# Mutating a minibinder against aminoglycoside nucleotidyltransferase

The target is aminoglycoside nucleotidyltransferase.

Target sequence: MVNITDVKQILQLAIDAEIKVFLDGGWGVDALLGHQSRVHNDIDIFVEKKDYQNFIEIMKANDFYEIKMEYTTLNHTVWKDAKNRIVDLHCFEYTGEGEILYEGDNFPVETFSGKGKIEEIEVSCIEPYSQVMFHLGYEFDENDVHDVKLLCETFHIEIPNEYR

Starting binder sequence: EELTPEERELRAEARELRAEARELAANPRASDSEIRRFFRRLRRFLRRSRHGRYYFRRLYLIIRRNPRLRSFFRSQYFR

Folding the sequences together gives this model.
Amino acid sequence: MVNITDVKQILQLAIDAEIKVFLDGGWGVDALLGHQSRVHNDIDIFVEKKDYQNFIEIMKANDFYEIKMEYTTLNHTVWKDAKNRIVDLHCFEYTGEGEILYEGDNFPVETFSGKGKIEEIEVSCIEPYSQVMFHLGYEFDENDVHDVKLLCETFHIEIPNEYR
Amino acid sequence: EELTPEERELRAEARELRAEARELAANPRASDSEIRRFFRRLRRFLRRSRHGRYYFRRLYLIIRRNPRLRSFFRSQYFR
């Protein structure tokens, strides 16, 4: 379980280390909304390659340890602590051509143009349209429906057929 | 810790699907039926994984950059 206090603590660790982060996933949606809309089990964070190892060292210094998942890669690692707080870390790099390289493929830098808030903390996020697109294709649950409907309503995005 | 046999199989299948996506994206002569078969296989795979959103995220990056795969994908989800 990653509650709003946990998110603020993790964001503050990044701020103190001068590491820019971009929120993805369910907490990224709530940051775009400006308030917590549901309970979250994990937090998804994108960090630029130049800061990725430093962020890992911060997680270790705060008693997080890596857990290996079937989807773990060099650029997507999962960290857990004794309180069952889960941090999904994603590593990306800028290509210098208005694109981002992640997991061997490029997407536009505009993907990271979302602006959100976790209470008083301002944070960059995956922008709303990309969040909706990232919810397509897989078998979704009630949390996915919740997030997609709120995104589409709040940001005036055409709701995908599967979520109607 | 160490992945189960099922988890190792999912990782291997994800790699195969990514390879197939890249091959289809690189082949201007790929048929509509080959593309539909790929998406059916992808959907079946995603239903077996409890973490399908992460696997799909990576595949979506390939799909979105290729006009033909993107068009097929979008036609399934939008009008």
């Amino acid at each position: 379980m990653v509650n709003i206090t946990d998110v603020k603590q993790i964001l503050q660790l990044a701020i103190d280390a001068e590491i820019k982060v971009f929120l993805d996933g369910g907490w990224g949606v709530d940051a775009l909304l400006g308030h917590q809309s549901r309970v979250h089990n994990d937090i998804d964070i994108f960090v630029e390659k130049k800061d990725y190892q430093n962020f890992i060292e911060i997680m270790k210094a705060n008693d997080f340890y890596e857990i290996k998942m079937e989807y773990t890669t060099l650029n997507h690692t999962v960290w857990k602590d004794a309180k069952n707080r889960i941090v999904d870390l994603h590593c990306f790099e800028y290509t210098g051509e208005g694109e981002i390289l992640y997991e061997g493929d490029n997407f536009p830098v505009e993907t990271f143009s979302g602006k959100g808030k976790i209470e008083e903390i301002e944070v960059s996020c995956i922008e709303p349209y990309s969040q909706v697109m990232f919810h397509l294709g897989y078998e979704f649950d009630e949390n996915d429906v919740h997030d997609v409907k709120l995104l589409c309503e709040t940001f005036h995005i055409e709701i995908p057929n599967e979520y109607r | 810790e160490e992945l189960t046999p099922e988890e190792r199989e999912l990782r291997a299948e994800a790699r195969e699907l990514r390879a197939e996506a890249r091959e289809l994206a690189a082949n201007p002569r790929a048929s509509d039926s080959e593309i539909r078969r790929f998406f059916r296989r992808l959907r079946r795979f995603l239903r077996r994984s409890r973490h399908g959103r992460y696997y799909f995220r990576r595949l979506y990056l390939i799909i979105r950059r290729n006009p033909r795969l993107r068009s097929f994908f979008r036609s399934q989800y939008f009008r």

Every structure and outcome here is a prediction model's reading of the interface, and none is a laboratory measurement.

## Mutant 1: Y54H

Y54H renders the binder more potent in the prediction. The binder's tyrosine, on helix 3, hydrogen-bonds to target D44 and D88 and lies against Y71, H76 and H90. Histidine keeps only the packing with target Y71 and H76, while neighbouring binder Y55, F56 and I62 gain contacts. A smaller ring may let the helix seat better, outweighing the lost hydrogen bonds. This mutant becomes the template for further mutations.

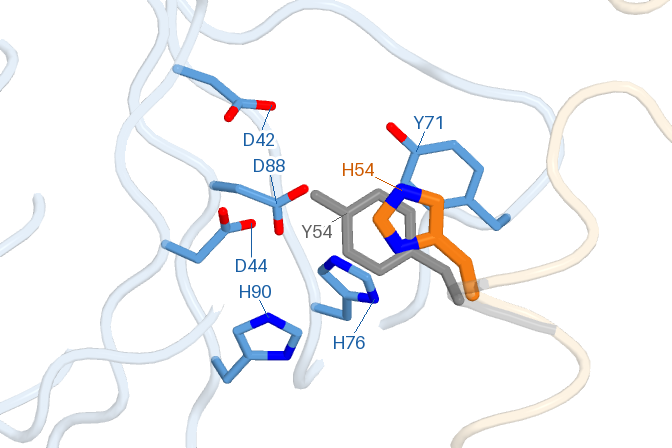
Y54H, with the old side chain gray and the new one orange, among target D44, Y71, H76 and D88 in blue. Here and below, any dashes link polar atoms that lie close in one sampled model; a bond that most other predictions lack is treated as absent in the text.

## Mutant 2: H54M+Y60W+R64N

With H54M+Y60W+R64N, predicted binding goes down sharply. On helix 3, M54 and W60 keep their predecessors' packing partners, but N64 loses the arginine's contact with target P108. The binder also gives up R53's salt bridge to target D44 and Y55's hydrogen bond to target E70. No single mutation can be blamed, and the template stays.

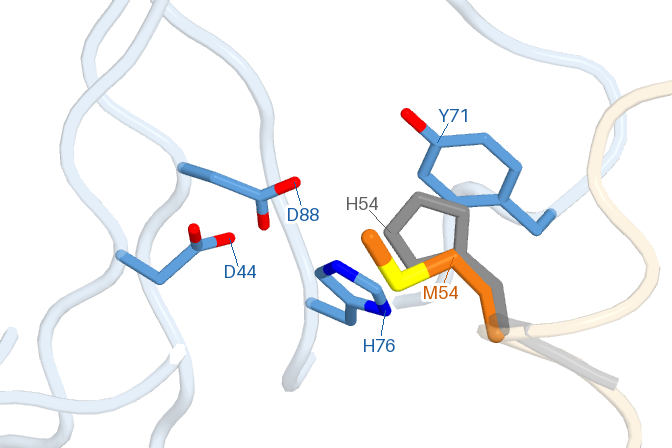
H54M beside target D44, Y71, H76 and D88.

## Mutant 3: R11L+H54S+R65L

The R11L+H54S+R65L variant is expected to bind far less tightly than the template, and is dropped. The model cannot place it reliably, so only the old contacts guide us. Binder R11 hydrogen-bonds to the backbone of target E70 and T72, binder H54 rests on target Y71 and H76, and binder R65 pairs with target E99. Removing these together plausibly leaves too little to orient the binder.

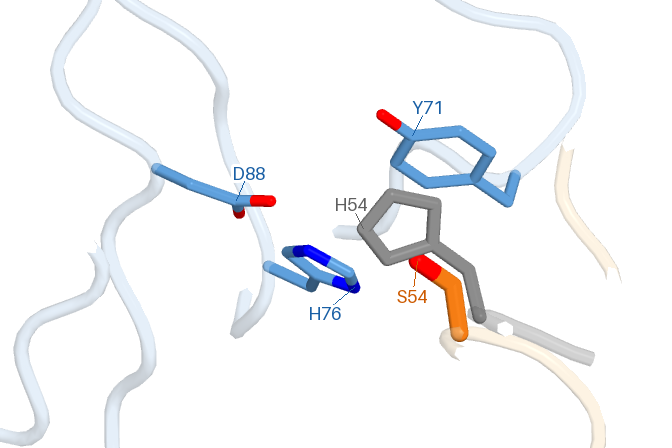
H54S with target Y71, H76 and D88.

## Mutant 4: E1Q+R53K+F56W

For E1Q+R53K+F56W, the short version is better predicted binding. On helix 3, W56 preserves phenylalanine's packing against target F134, L136 and Y138 and adds hydrogen bonds to the backbone of M133 and L136. Binder K53 loses the salt bridge to target D44, and the binder's first residue still only grazes target K68. The indole's hydrogen-bond donor is an attractive explanation, though it is not tested alone. All three mutations enter the template.

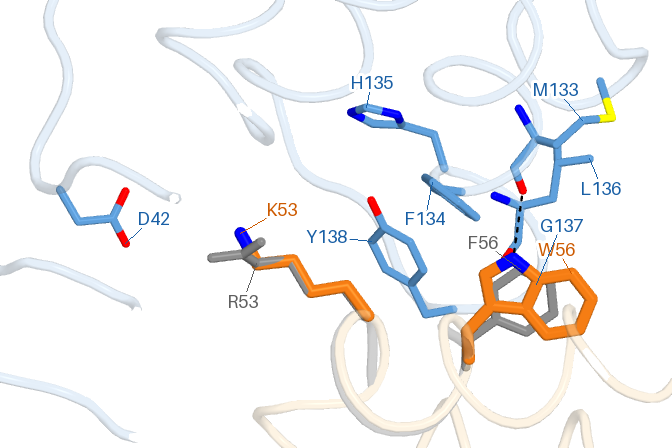
F56W and R53K with target D42 and the stretch from M133 to Y138.

## Mutant 5: Y55K

Per the model, Y55K probably lowers affinity. The helix 3 tyrosine hydrogen-bonds to target E70 and lies across E70 and Y71. Lysine offers a salt bridge to that glutamate but none of the packing, suggesting that a charge pair cannot replace a ring against this loop. The template keeps Y55.

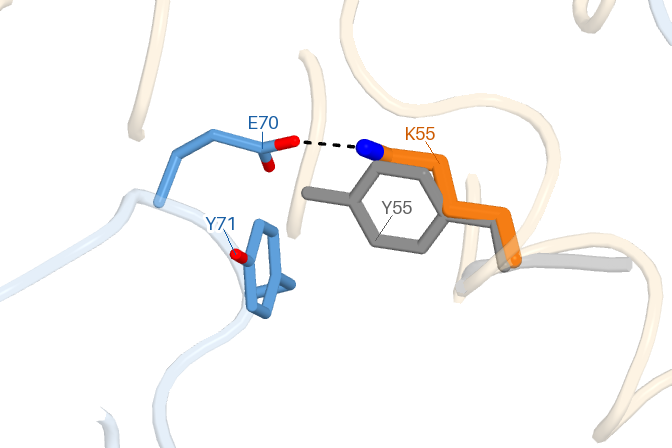
Y55K next to target E70 and Y71.

## Mutant 6: R11Y

R11Y makes for a less potent binder, as modelled. From helix 1, arginine hydrogen-bonds to the backbone of target E70 and T72, whereas tyrosine merely brushes E70 and T73. A long, flexible donor seems better suited to reaching this loop's carbonyls, and R11 stays.

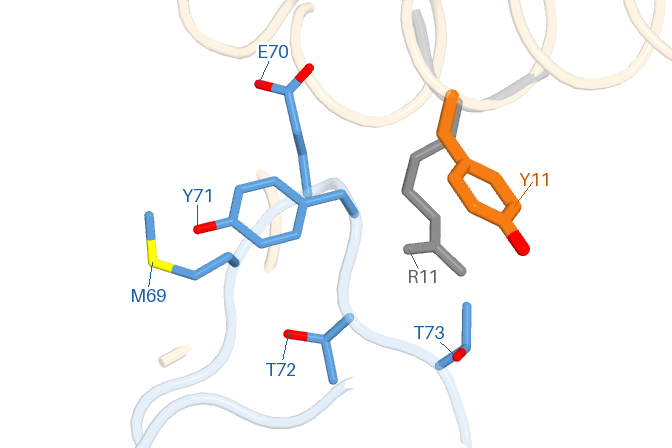
R11Y along the target loop from M69 to T73.

## Mutant 7: F78D

What happens with F78D is that computed binding falls. The helix 4 phenylalanine nestles among target M133, L136, E158, I159 and P160, while aspartate only skims N161. Nearby binder F73, R74 and Y77 lose contacts too. A short carboxylate is presumably a poor match for a largely greasy patch with an acidic edge. The template is unchanged.

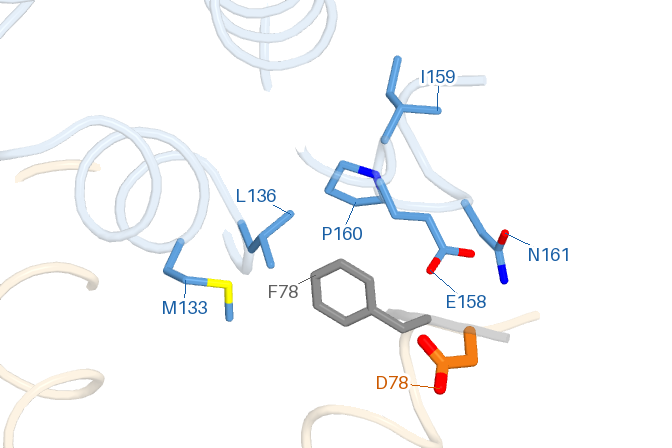
F78D with target M133, L136 and E158 through N161.

## Mutant 8: L46M+W56I+F78Y

The L46M+W56I+F78Y mutant is predicted to hold the target much less tightly than the template does. No dependable binding geometry emerges for it. In the template, binder L46, W56 and F78 converge from different helices on the target segment from M133 to Y138. Disturbing them together may undo that side of the interface, though their shares cannot be separated. None of these mutations is kept.

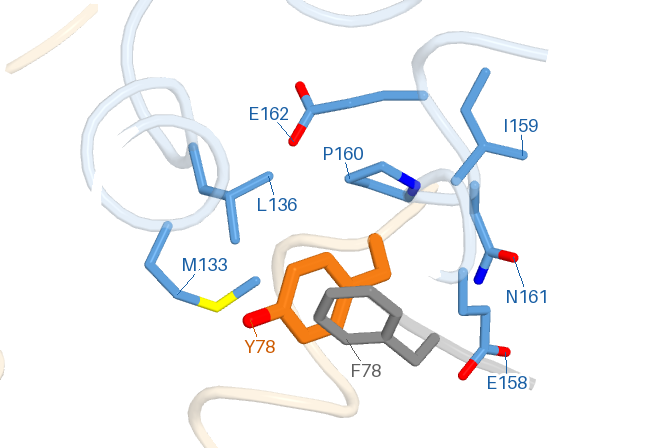
F78Y, laid onto the template's pose, with target M133, L136 and E158 through E162.

## Mutant 9: R22Y

In brief, R22Y gives worse expected binding. The helix 1 arginine forms a salt bridge with target D105, which tyrosine reduces to a neutral hydrogen bond. Binder L10 also slips off target E70. Positive charge appears useful opposite this aspartate, and the template retains R22.

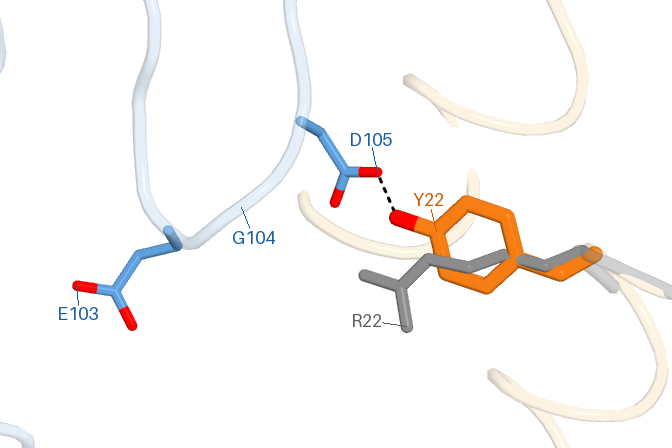
R22Y near target E103, G104 and D105.

## Mutant 10: E7Y

According to the model, E7Y likely reduces affinity. Binder E7, on helix 1, sits close to the like-charged target E70, and tyrosine removes that repulsion while keeping the packing. The local contacts therefore do not explain the result. The cost may lie farther away, where binder R18 releases target E103 and D105, and binder R58 loses its hydrogen bond to target H76. The template keeps E7.

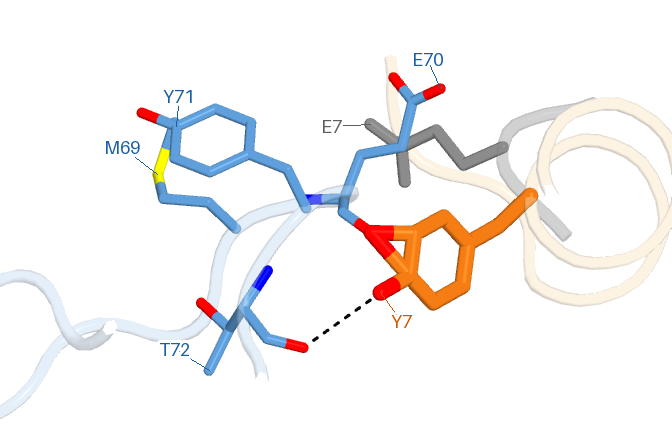
E7Y beside target M69, E70, Y71 and T72.

## Mutant 11: I62H

I62H leaves the binder far less potent in the prediction. The helix 3 isoleucine rests against target D105, and histidine keeps that contact and adds a hydrogen bond. Binder F73 comes away from target M133, but that hardly accounts for so large a drop. Perhaps a polar ring disturbs the binder's own packing. I62 stays in the template.

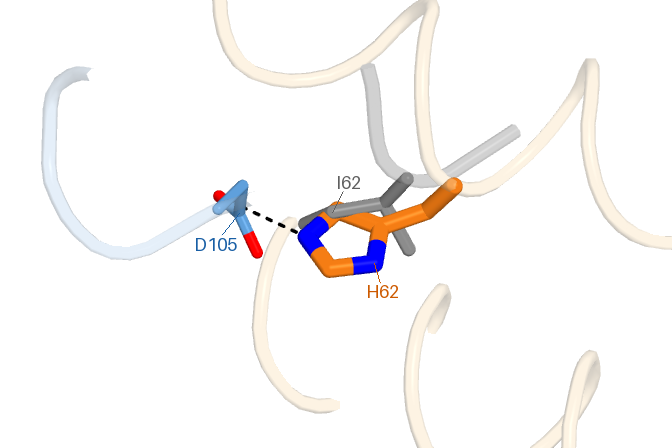
I62H opposite target D105.

## Mutant 12: K53R+H54K+W56F

With K53R+H54K+W56F, modelled binding goes down. Along helix 3, R53 gains a hydrogen bond to target Y138, and binder K54 forms salt bridges with target D44 and D88 while leaving H76. Binder F56, however, lacks tryptophan's hydrogen bonds to the target backbone. The new charge pairs apparently fail to cover the combined losses, so the template stands.

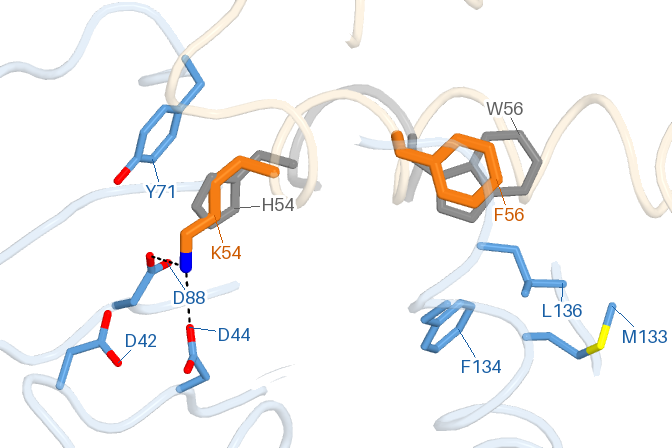
W56F and H54K with target D44, Y71, D88, M133, F134 and L136.

## Mutant 13: L3Y+R11L+R79Q

The L3Y+R11L+R79Q variant is computed to bind less tightly than the template, and is set aside. Near the binder's ends, Y3 settles against target E70 and Q79 removes a repulsion with target R164. Binder L11 still touches target E70, but its side chain cannot hydrogen-bond to the loop backbone. That loss echoes R11Y and is the likeliest cause, although it is not isolated here.

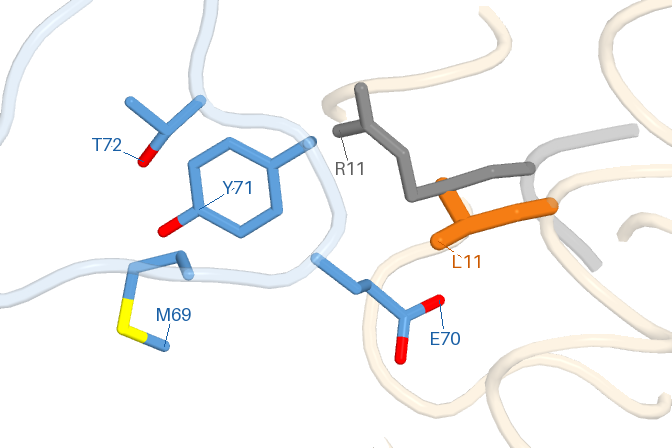
R11L with target M69 through T72.

## Mutant 14: H51D

The upshot for H51D is weaker predicted binding. In the loop before helix 3, histidine leans on target E70 and Y71. Aspartate keeps the contact with Y71 but brings negative charge up to E70, which loses its hydrogen bond from binder Y55. Repulsion is a reasonable explanation, and the template keeps H51.

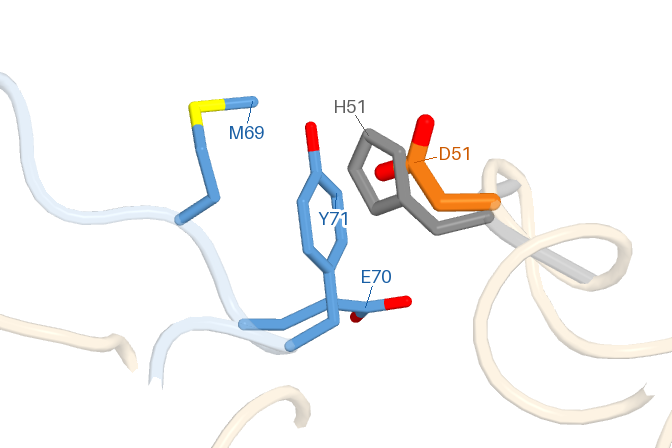
H51D next to target M69, E70 and Y71.

## Mutant 15: L10T+F78L

Per the model, L10T+F78L probably boosts affinity. On helix 1, T10 touches target E70 just as leucine does. On helix 4, L78 holds on to target M133 and P160 but no longer reaches L136, E158 or I159. These contacts do not explain the gain, and neither mutation can claim it alone, though leucine does keep position 78 hydrophobic. Both join the template.

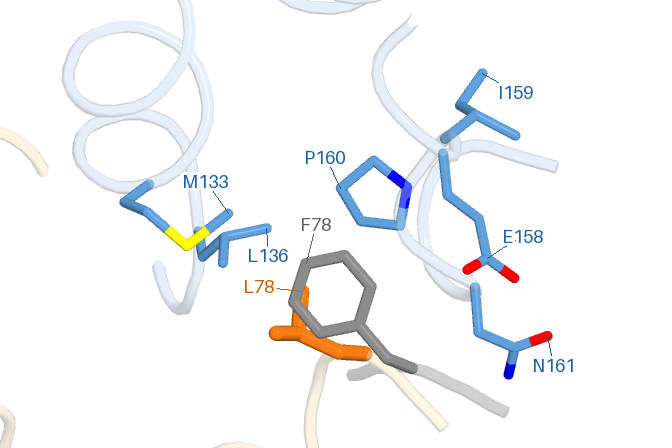
F78L among target M133, L136 and E158 through N161.

## Mutant 16: R47K+F73V+L78F

R47K+F73V+L78F renders the binder more potent, as computed. On helix 2, arginine scarcely reaches target E139, whereas lysine forms salt bridges with E139 and E162 and hydrogen-bonds to the backbone of Y138. On helix 4, V73 largely withdraws from target M133 and L136, while the restored binder F78 regains target E158 and I159. The lysine's network and the broader ring may both contribute, despite binder R18 losing target E103 and D105. This mutant becomes the template.

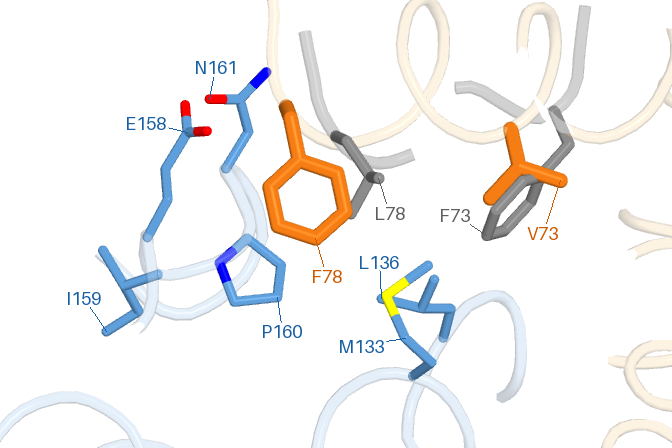
L78F and F73V with target M133, L136 and E158 through N161.

## The final design

Mutant 16 is the best design overall, with a confidently modelled interface and far better predicted binding than the starting binder. It carries E1Q+L10T+R47K+R53K+Y54H+F56W+F73V, position 78 having returned to phenylalanine.

Final sequence: QELTPEERETRAEARELRAEARELAANPRASDSEIRRFFRRLRRFLKRSRHGKHYWRRLYLIIRRNPRLRSFVRSQYFR

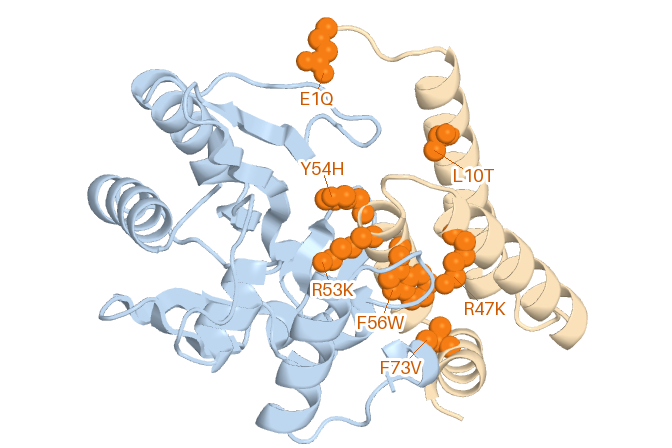
The whole final complex, with the target pale blue, the binder pale orange and the side chains that differ from the start as orange spheres.

## What this target wants from a binder

At the target's E70 to T72 loop, the predictions favor rings and hydrogen-bond donors: histidine at binder positions 51 and 54, tyrosine at 55, and arginine at 11 to reach the backbone. At 54, a compact ring against target Y71 does better than tyrosine reaching for D44 and D88.

Around target M133, F134, L136 and P160, they favor hydrophobic cover. Binder position 78 accepts phenylalanine or leucine, and the best designs have tryptophan at 56, combining packing with backbone hydrogen bonding. The surrounding acids are met by positive side chains, with binder R22 facing target D105, K47 facing E139 and E162, R57 facing D24, and R65 facing E99. Of these pairings only the one at R22 is tested alone, and the support for W56 likewise comes from combined mutations.

The predictions argue against aspartate at binder positions 51 and 78, histidine in place of I62, lysine at 55, and tyrosine at 7, 11 or 22. They also caution against counting on a new hydrogen bond, a new salt bridge or a relieved repulsion, since each appears here in a mutant with weaker predicted binding.